Researcher: The target is a DUF7674 domain-containing protein from an unclassified Siphonobacter.

Target sequence: MEDLQLDLWHLLKTHLPDFENDSCHLSAYRLTTQLLKLTRHYADTHDFIAVRHCFLVANDLLTEGSSSTQNAVCSVYVYGLENLLYTQSNSREVLLRLMPYALHEEYRRQITHSLP

Starting minibinder: SRKELKKELKKLKKIDKIYEEKIDMTLDMIDEAEEEDEELMELLEKLAREGLKVMQQIFAVNEKLAQ

Modelled complex:
């Protein structure tokens, strides 16, 4: 819990200095929920460089985080990406390519599980 | 063969890195523009489409290596 909150806080402040998170003790679930909300906001406003930064933070959490951090990224963040991508149909290919490899691989794994 | 797949993966990763760099540069140019730049957006879309094909090839090679 403590290590996860610190890791997320450092990554968020490093890549997204305007991120408003007044609590350093938020669970991985809450922080990844906030990261997804922030990513959706930037995608909705076509701020693709900010979307890229959100994806990079999520990718770092997925590859370098604890098991609980990795689970939160998969179950909250990546799970929510398909709805985000669906609402951004004109930008879908851009958004897909802005995902770093590990994040994109997990996204593909999840959509493969929903196909026959 | 497994050795040939690893050589192909290394080649594809180099190409993917080039697309990643070009996309990041294009994003910087879009961010610096005061107004929406249709030509930069078209370039970003083109680079993304081409880069996705490379990423799909990487996924395919990795799937074969996992077998």
């Amino acid at each position: 819990m403590e290590d996860l909150q610190l890791d997320l806080w450092h990554l968020l402040k490093t890549h997204l200095p305007d991120f408003e998170n007044d609590s350093c003790h938020l669970s991985a679930y809450r922080l990844t929920t906030q990261l997804l909300k922030l990513t959706r906001h930037y995608a909705d406003t076509h701020d693709f460089i900010a979307v890229r930064h959100c994806f990079l933070v999520a990718n770092d959490l997925l590859t370098e985080g604890s098991s609980s951090t990795q689970n939160a990224v998969c179950s909250v963040y990546v799970y929510g990406l398909e709805n985000l991508l669906y609402t951004q149909s004109n930008s879908r290919e851009v958004l897909l390519r802005l995902m770093p490899y590990a994040l994109h691989e997990e996204y593909r794994r999840q959509i493969t599980h929903s196909l026959p | 063969s497994r050795k040939e797949l690893k050589k192909e993966l290394k080649k594809l990763k180099k190409i993917d890195k080039i697309y990643e760099e070009k996309i990041d540069m294009t994003l910087d140019m879009i961010d610096e523009a005061e107004e929406e730049d249709e030509e930069l957006m078209e370039l970003l879309e083109k680079l993304a489409r081409e880069g996705l094909k490379v990423m799909q090839q990487i996924f395919a090679v990795n799937e074969k290596l996992a077998q």

Modeller: All structures and binding effects here are computed predictions, with no experimental measurements behind them.

Researcher: What does K14R, in the binder's first helix, do?

Modeller: Predicted binding is improved, and this variant becomes the parent. Neither lysine nor arginine makes a steady contact with the target, so the interface doesn't explain the gain.

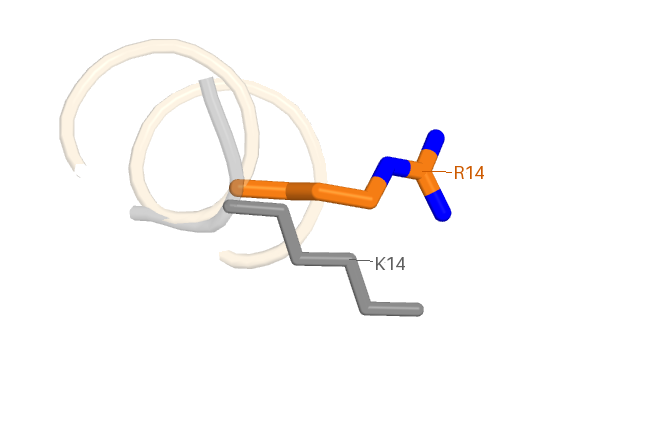
K14R, with no target residue near enough to draw; close-ups show old side chains in gray, new ones in orange and target residues in blue. Each close-up shows one of several predicted models, with close polar atoms joined by dashes; the text follows the consensus of the predictions, so the two can differ.

Researcher: What about L52Y with E63Q, both in helix 2?

Modeller: The pair is predicted to be very damaging. In the parent, Leu52 rests against target Glu93, Leu96 and Arg97, while Glu63 forms a salt bridge with target Arg108. The variant cannot be placed reliably. Tyrosine's bulk, the lost charge or both could be responsible.

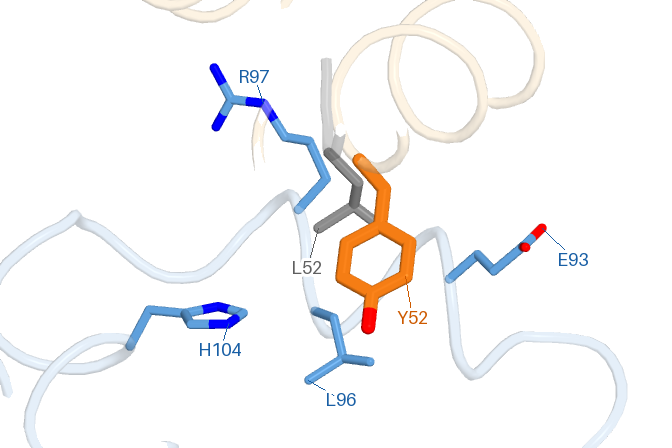
L52Y beside target Glu93, Leu96, Arg97 and His104.

Researcher: And E45Q with F59M, in the same helix?

Modeller: Predicted binding is sharply reduced. Binder Glu45 originally touches target Val94, and Phe59 lies against target Tyr101, His104, Glu105 and Arg108. The variant sits differently: Gln45 hydrogen-bonds to the target backbone at His46, Phe48 and Ile49, and Met59 meets target Asn90. Binder Asp24 loses target Arg52, and Ile58 and Asn62 lose target Tyr101. That rearrangement probably explains the drop, though neither mutation is isolated.

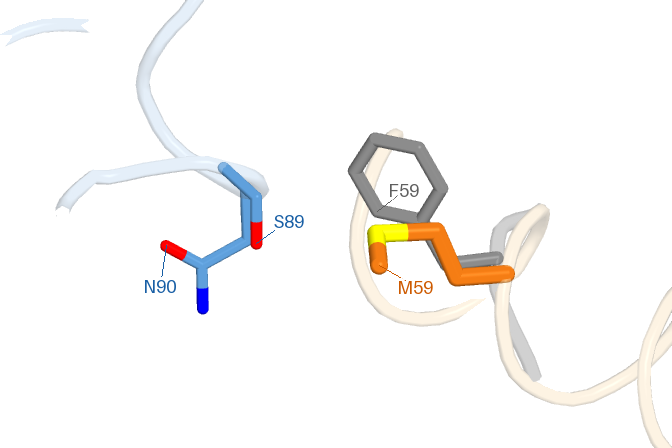
F59M near target Ser89 and Asn90, with the old binder laid onto the new pose.

Researcher: How do D16N in helix 1 and E42A in helix 2 fare together?

Modeller: They are predicted to be strongly damaging. Binder Asn16 still hydrogen-bonds to target Arg97 but lacks aspartate's salt bridge. Binder position 42 has no steady contact either way. The lost charge pairing is a plausible cause, but E42A may contribute.

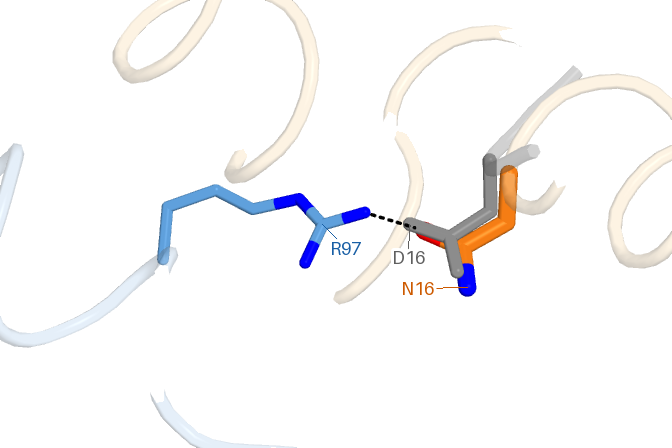
D16N next to target Arg97.

Researcher: What happens with E20Q in helix 1 plus N62E in helix 2?

Modeller: Predicted binding is greatly reduced, and no dependable pose emerges. The parent's Glu20 pairs with target Arg52, and its Asn62 hydrogen-bonds to target Tyr101. Removing one negative charge may cost an attraction, while adding another near target Glu105 may bring repulsion.

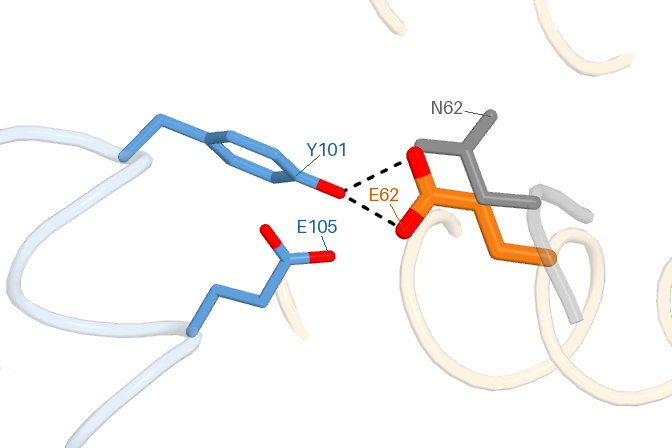
N62E with target Tyr101 and Glu105.

Researcher: Does D31G, late in helix 1, matter?

Modeller: It is predicted to be tolerated, and the parent stays. Binder Asp31 leans on target Ile49, which glycine hardly reaches, so that contact seems to contribute little.

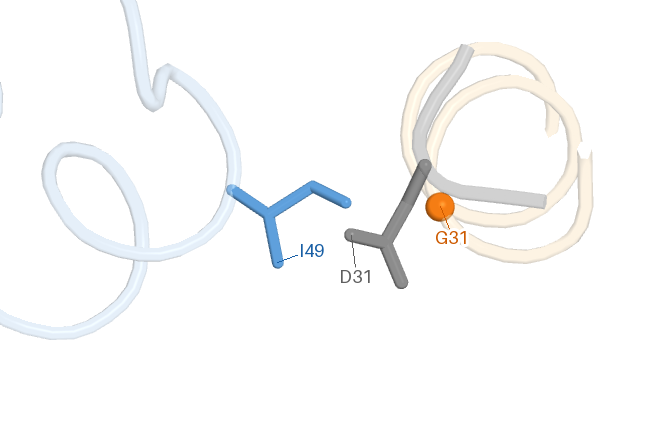
D31G beside target Ile49.

Researcher: What about A48R, in helix 2?

Modeller: This one is predicted to be severely damaging. The binder's small Ala48 tucks against target Val94 and Arg97. The variant's placement is uncertain, but a long, positive side chain would plausibly crowd that spot and repel the target's arginine.

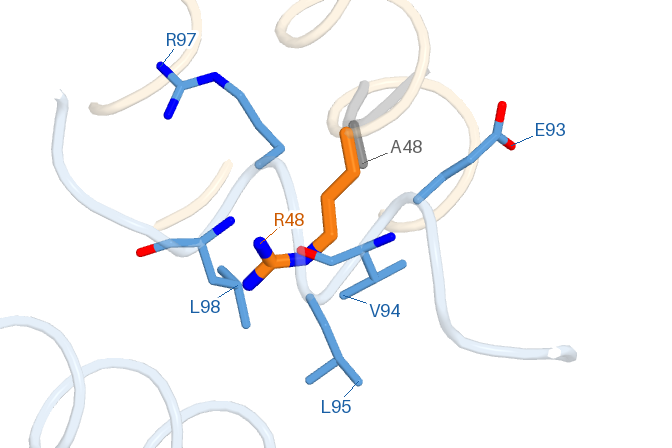
A48R laid onto the parent's pose, among target Glu93, Val94, Leu95, Arg97 and Leu98.

Researcher: And N62Y with E63D, near the end of helix 2?

Modeller: Predicted binding is much reduced. Binder Tyr62 packs against target Tyr101 in place of asparagine's hydrogen bond, while Asp63 keeps the salt bridge to target Arg108. The missing hydrogen bond or the shorter acid could matter; their effects cannot be separated.

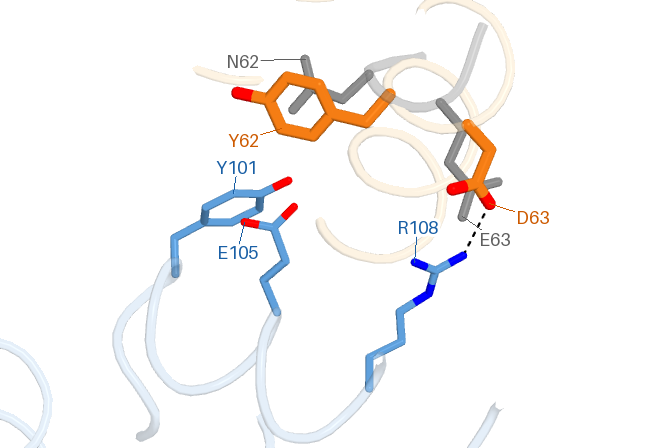
N62Y and E63D with target Tyr101, Glu105 and Arg108.

Researcher: What does E20D do?

Modeller: It leaves predicted binding about unchanged and is not kept. Binder Glu20 pairs with target Arg52, and Asp20 with both Arg52 and Arg97. Either acid appears to suit this positive patch.

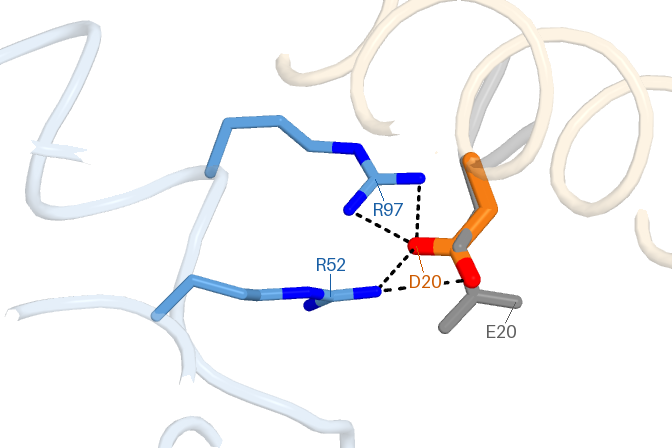
E20D with target Arg52 and Arg97.

Researcher: How about M41D, early in helix 2?

Modeller: The mutation is predicted to be highly damaging. Binder Met41 lies against target Phe48, whereas aspartate holds no steady contact. A short, charged side chain is probably a poor substitute beside that hydrophobic ring.

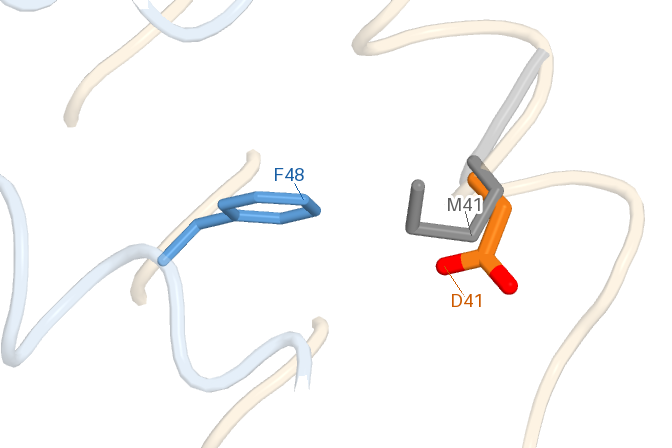
M41D near target Phe48.

Researcher: And L44M, a turn further along?

Modeller: Predicted binding is heavily reduced. The parent's Leu44 touches target Phe48 and Val94. Methionine keeps only Val94, and binder Leu27 also loses target Ile49. Both side chains are hydrophobic, so leucine's branched shape may be what supports this cluster.

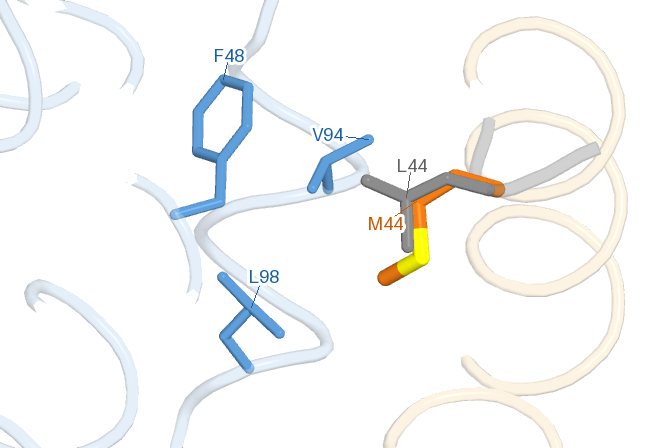
L44M with target Phe48, Val94 and Leu98.

Researcher: What comes of L52E?

Modeller: It is predicted to be very damaging. Binder Leu52 fits against target Glu93, Leu96 and Arg97, but glutamate only grazes Leu96, Arg97 and His104. Binder Ala48 loses target Arg97 too. The site seems to need nonpolar packing despite its charged surroundings.

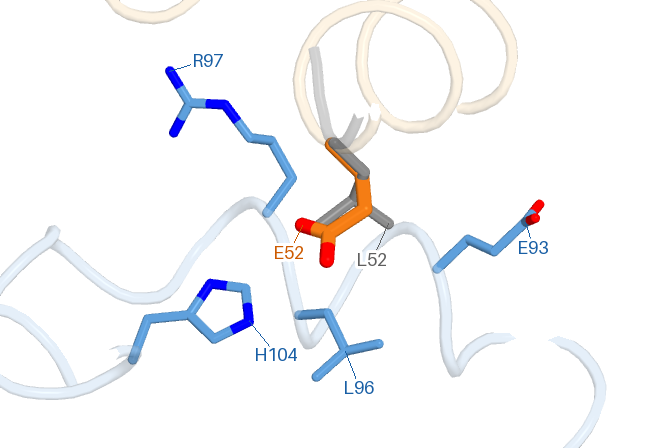
L52E among target Glu93, Leu96, Arg97 and His104.

Researcher: What about I58M, in helix 2?

Modeller: It is predicted to be advantageous and joins K14R in the parent. Both isoleucine and methionine contact target Tyr101. Flexible methionine may settle better against the ring, though the contacts alone don't show why.

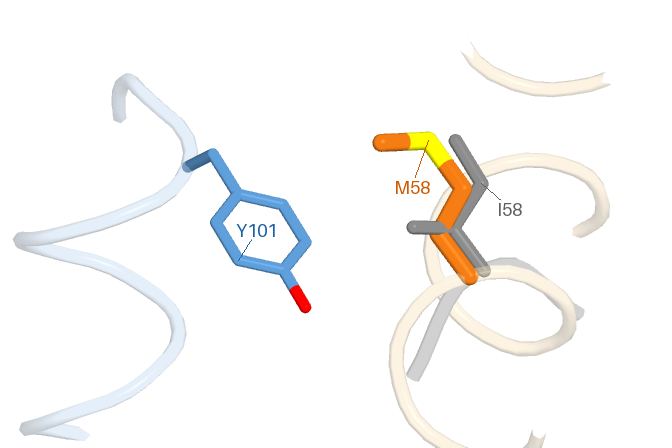
I58M beside target Tyr101.

Researcher: And I18T in helix 1 with M55H in helix 2?

Modeller: Predicted binding is improved, and both are carried forward. Binder His55 retains methionine's packing against target Arg97, Tyr101 and His104, and adds a hydrogen bond to His104. Binder Glu20 also gains packing and a salt bridge with target Arg97. These additions may explain the gain, but I18T could contribute despite having no steady target contact before or after.

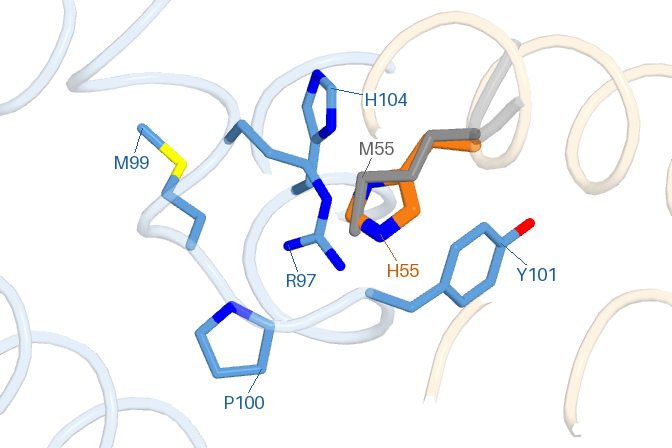
M55H with target Arg97, Met99, Pro100, Tyr101 and His104.

Researcher: How does E20Y fare?

Modeller: Predicted binding is steeply reduced. The parent's Glu20 now bridges target Arg52 and Arg97, and the tyrosine variant has no trustworthy pose. Since aspartate is tolerated here, lost charge or added bulk is the likely problem.

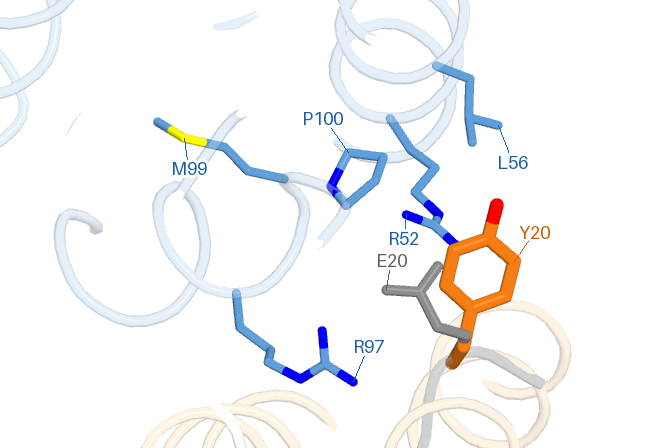
E20Y with target Arg52, Leu56, Arg97, Met99 and Pro100.

Researcher: What does D28Y do in helix 1?

Modeller: Predicted binding is essentially unchanged, so the parent keeps Asp28. Either residue merely brushes target Ile49, suggesting a peripheral position with room to spare.

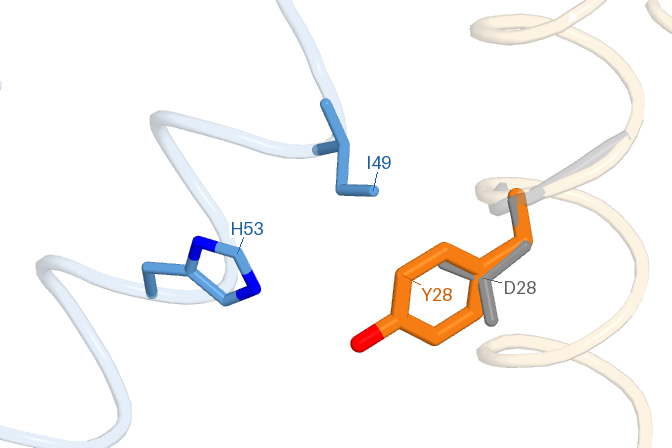
D28Y near target Ile49 and His53.

Researcher: What about L27F in helix 1 with G51E in helix 2?

Modeller: Together they are predicted to be severely damaging. Binder Leu27 nestles against target Phe48, Ile49 and Arg52, while Gly51 just skims target Arg97. Either larger residue might crowd the interface, but without a reliable pose the cause stays open.

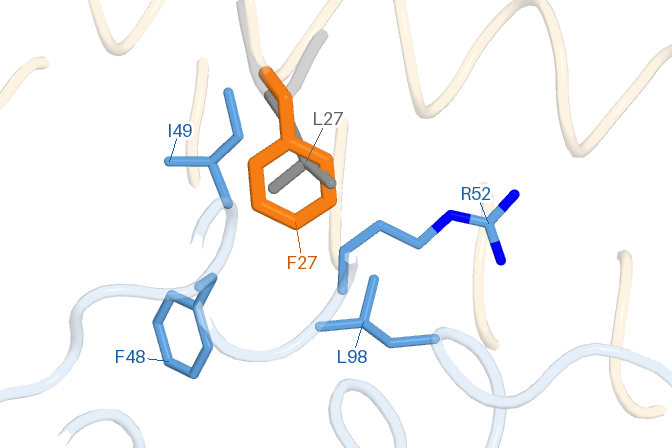
L27F laid onto the parent's pose, with target Phe48, Ile49, Arg52 and Leu98.

Researcher: And F59E?

Modeller: It is predicted to be tolerated, but is not adopted. Binder Phe59's packing against target Tyr101, His104, Glu105 and Arg108 gives way to a backbone hydrogen bond with Tyr101 and a salt bridge with Arg108. Binder Glu63 loses its own bridge to that arginine, so gains and losses may cancel.

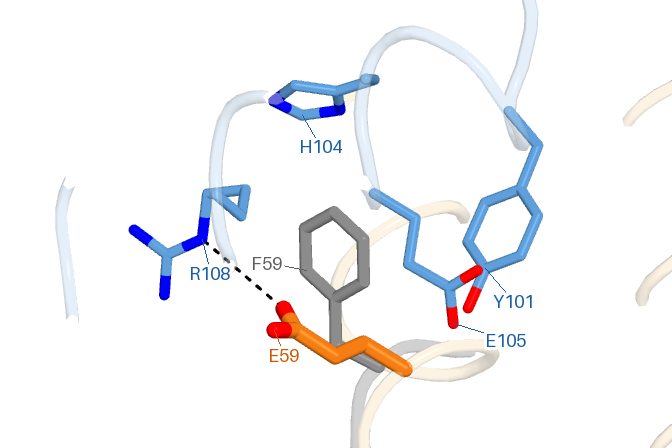
F59E with target Tyr101, His104, Glu105 and Arg108.

Researcher: Which design is best overall?

Modeller: The one carrying K14R, I18T, M55H and I58M. Its predicted binding is greatly improved over the start, and its interface is modelled with confidence.

Final sequence: SRKELKKELKKLKRIDKTYEEKIDMTLDMIDEAEEEDEELMELLEKLAREGLKVHQQMFAVNEKLAQ

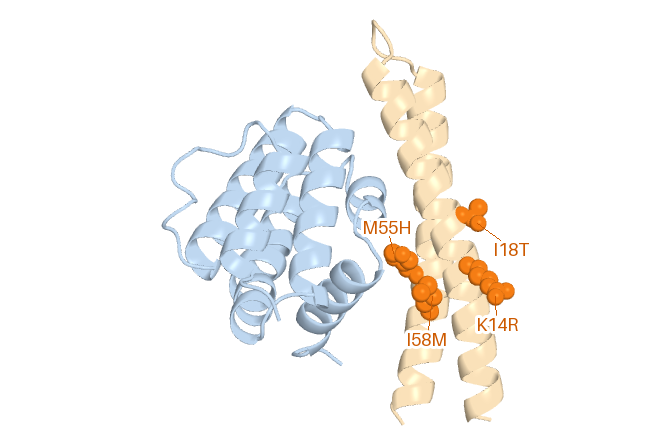
The final complex, with the target pale blue, the binder pale orange and side chains that differ from the start as orange spheres.

Researcher: What does this target want from a binder?

Modeller: The predictions favor acids at binder positions 16, 20 and 24, facing target Arg52 and Arg97, with either glutamate or aspartate at 20. They favor nonpolar packing from binder Leu27, Met41 and Leu44 around target Phe48, Ile49 and Val94. Against target Arg97, they favor the binder's small Ala48 and hydrophobic Leu52.

Around target Tyr101 and His104, the preferred binder offers His55 for packing and hydrogen bonding, Met58 for packing and Asn62 for another hydrogen bond, while an acid at 63 or 59 pairs with target Arg108. Support for binder positions 16, 27, 55, 62 and 63 comes from paired mutations, and for 24 from contacts alone, so those preferences are less certain.

Binder positions 28, 31 and 59 appear more forgiving. The predictions argue against acids at 41 or 52, arginine at 48, tyrosine at 20, and even the conservative change to methionine at 44.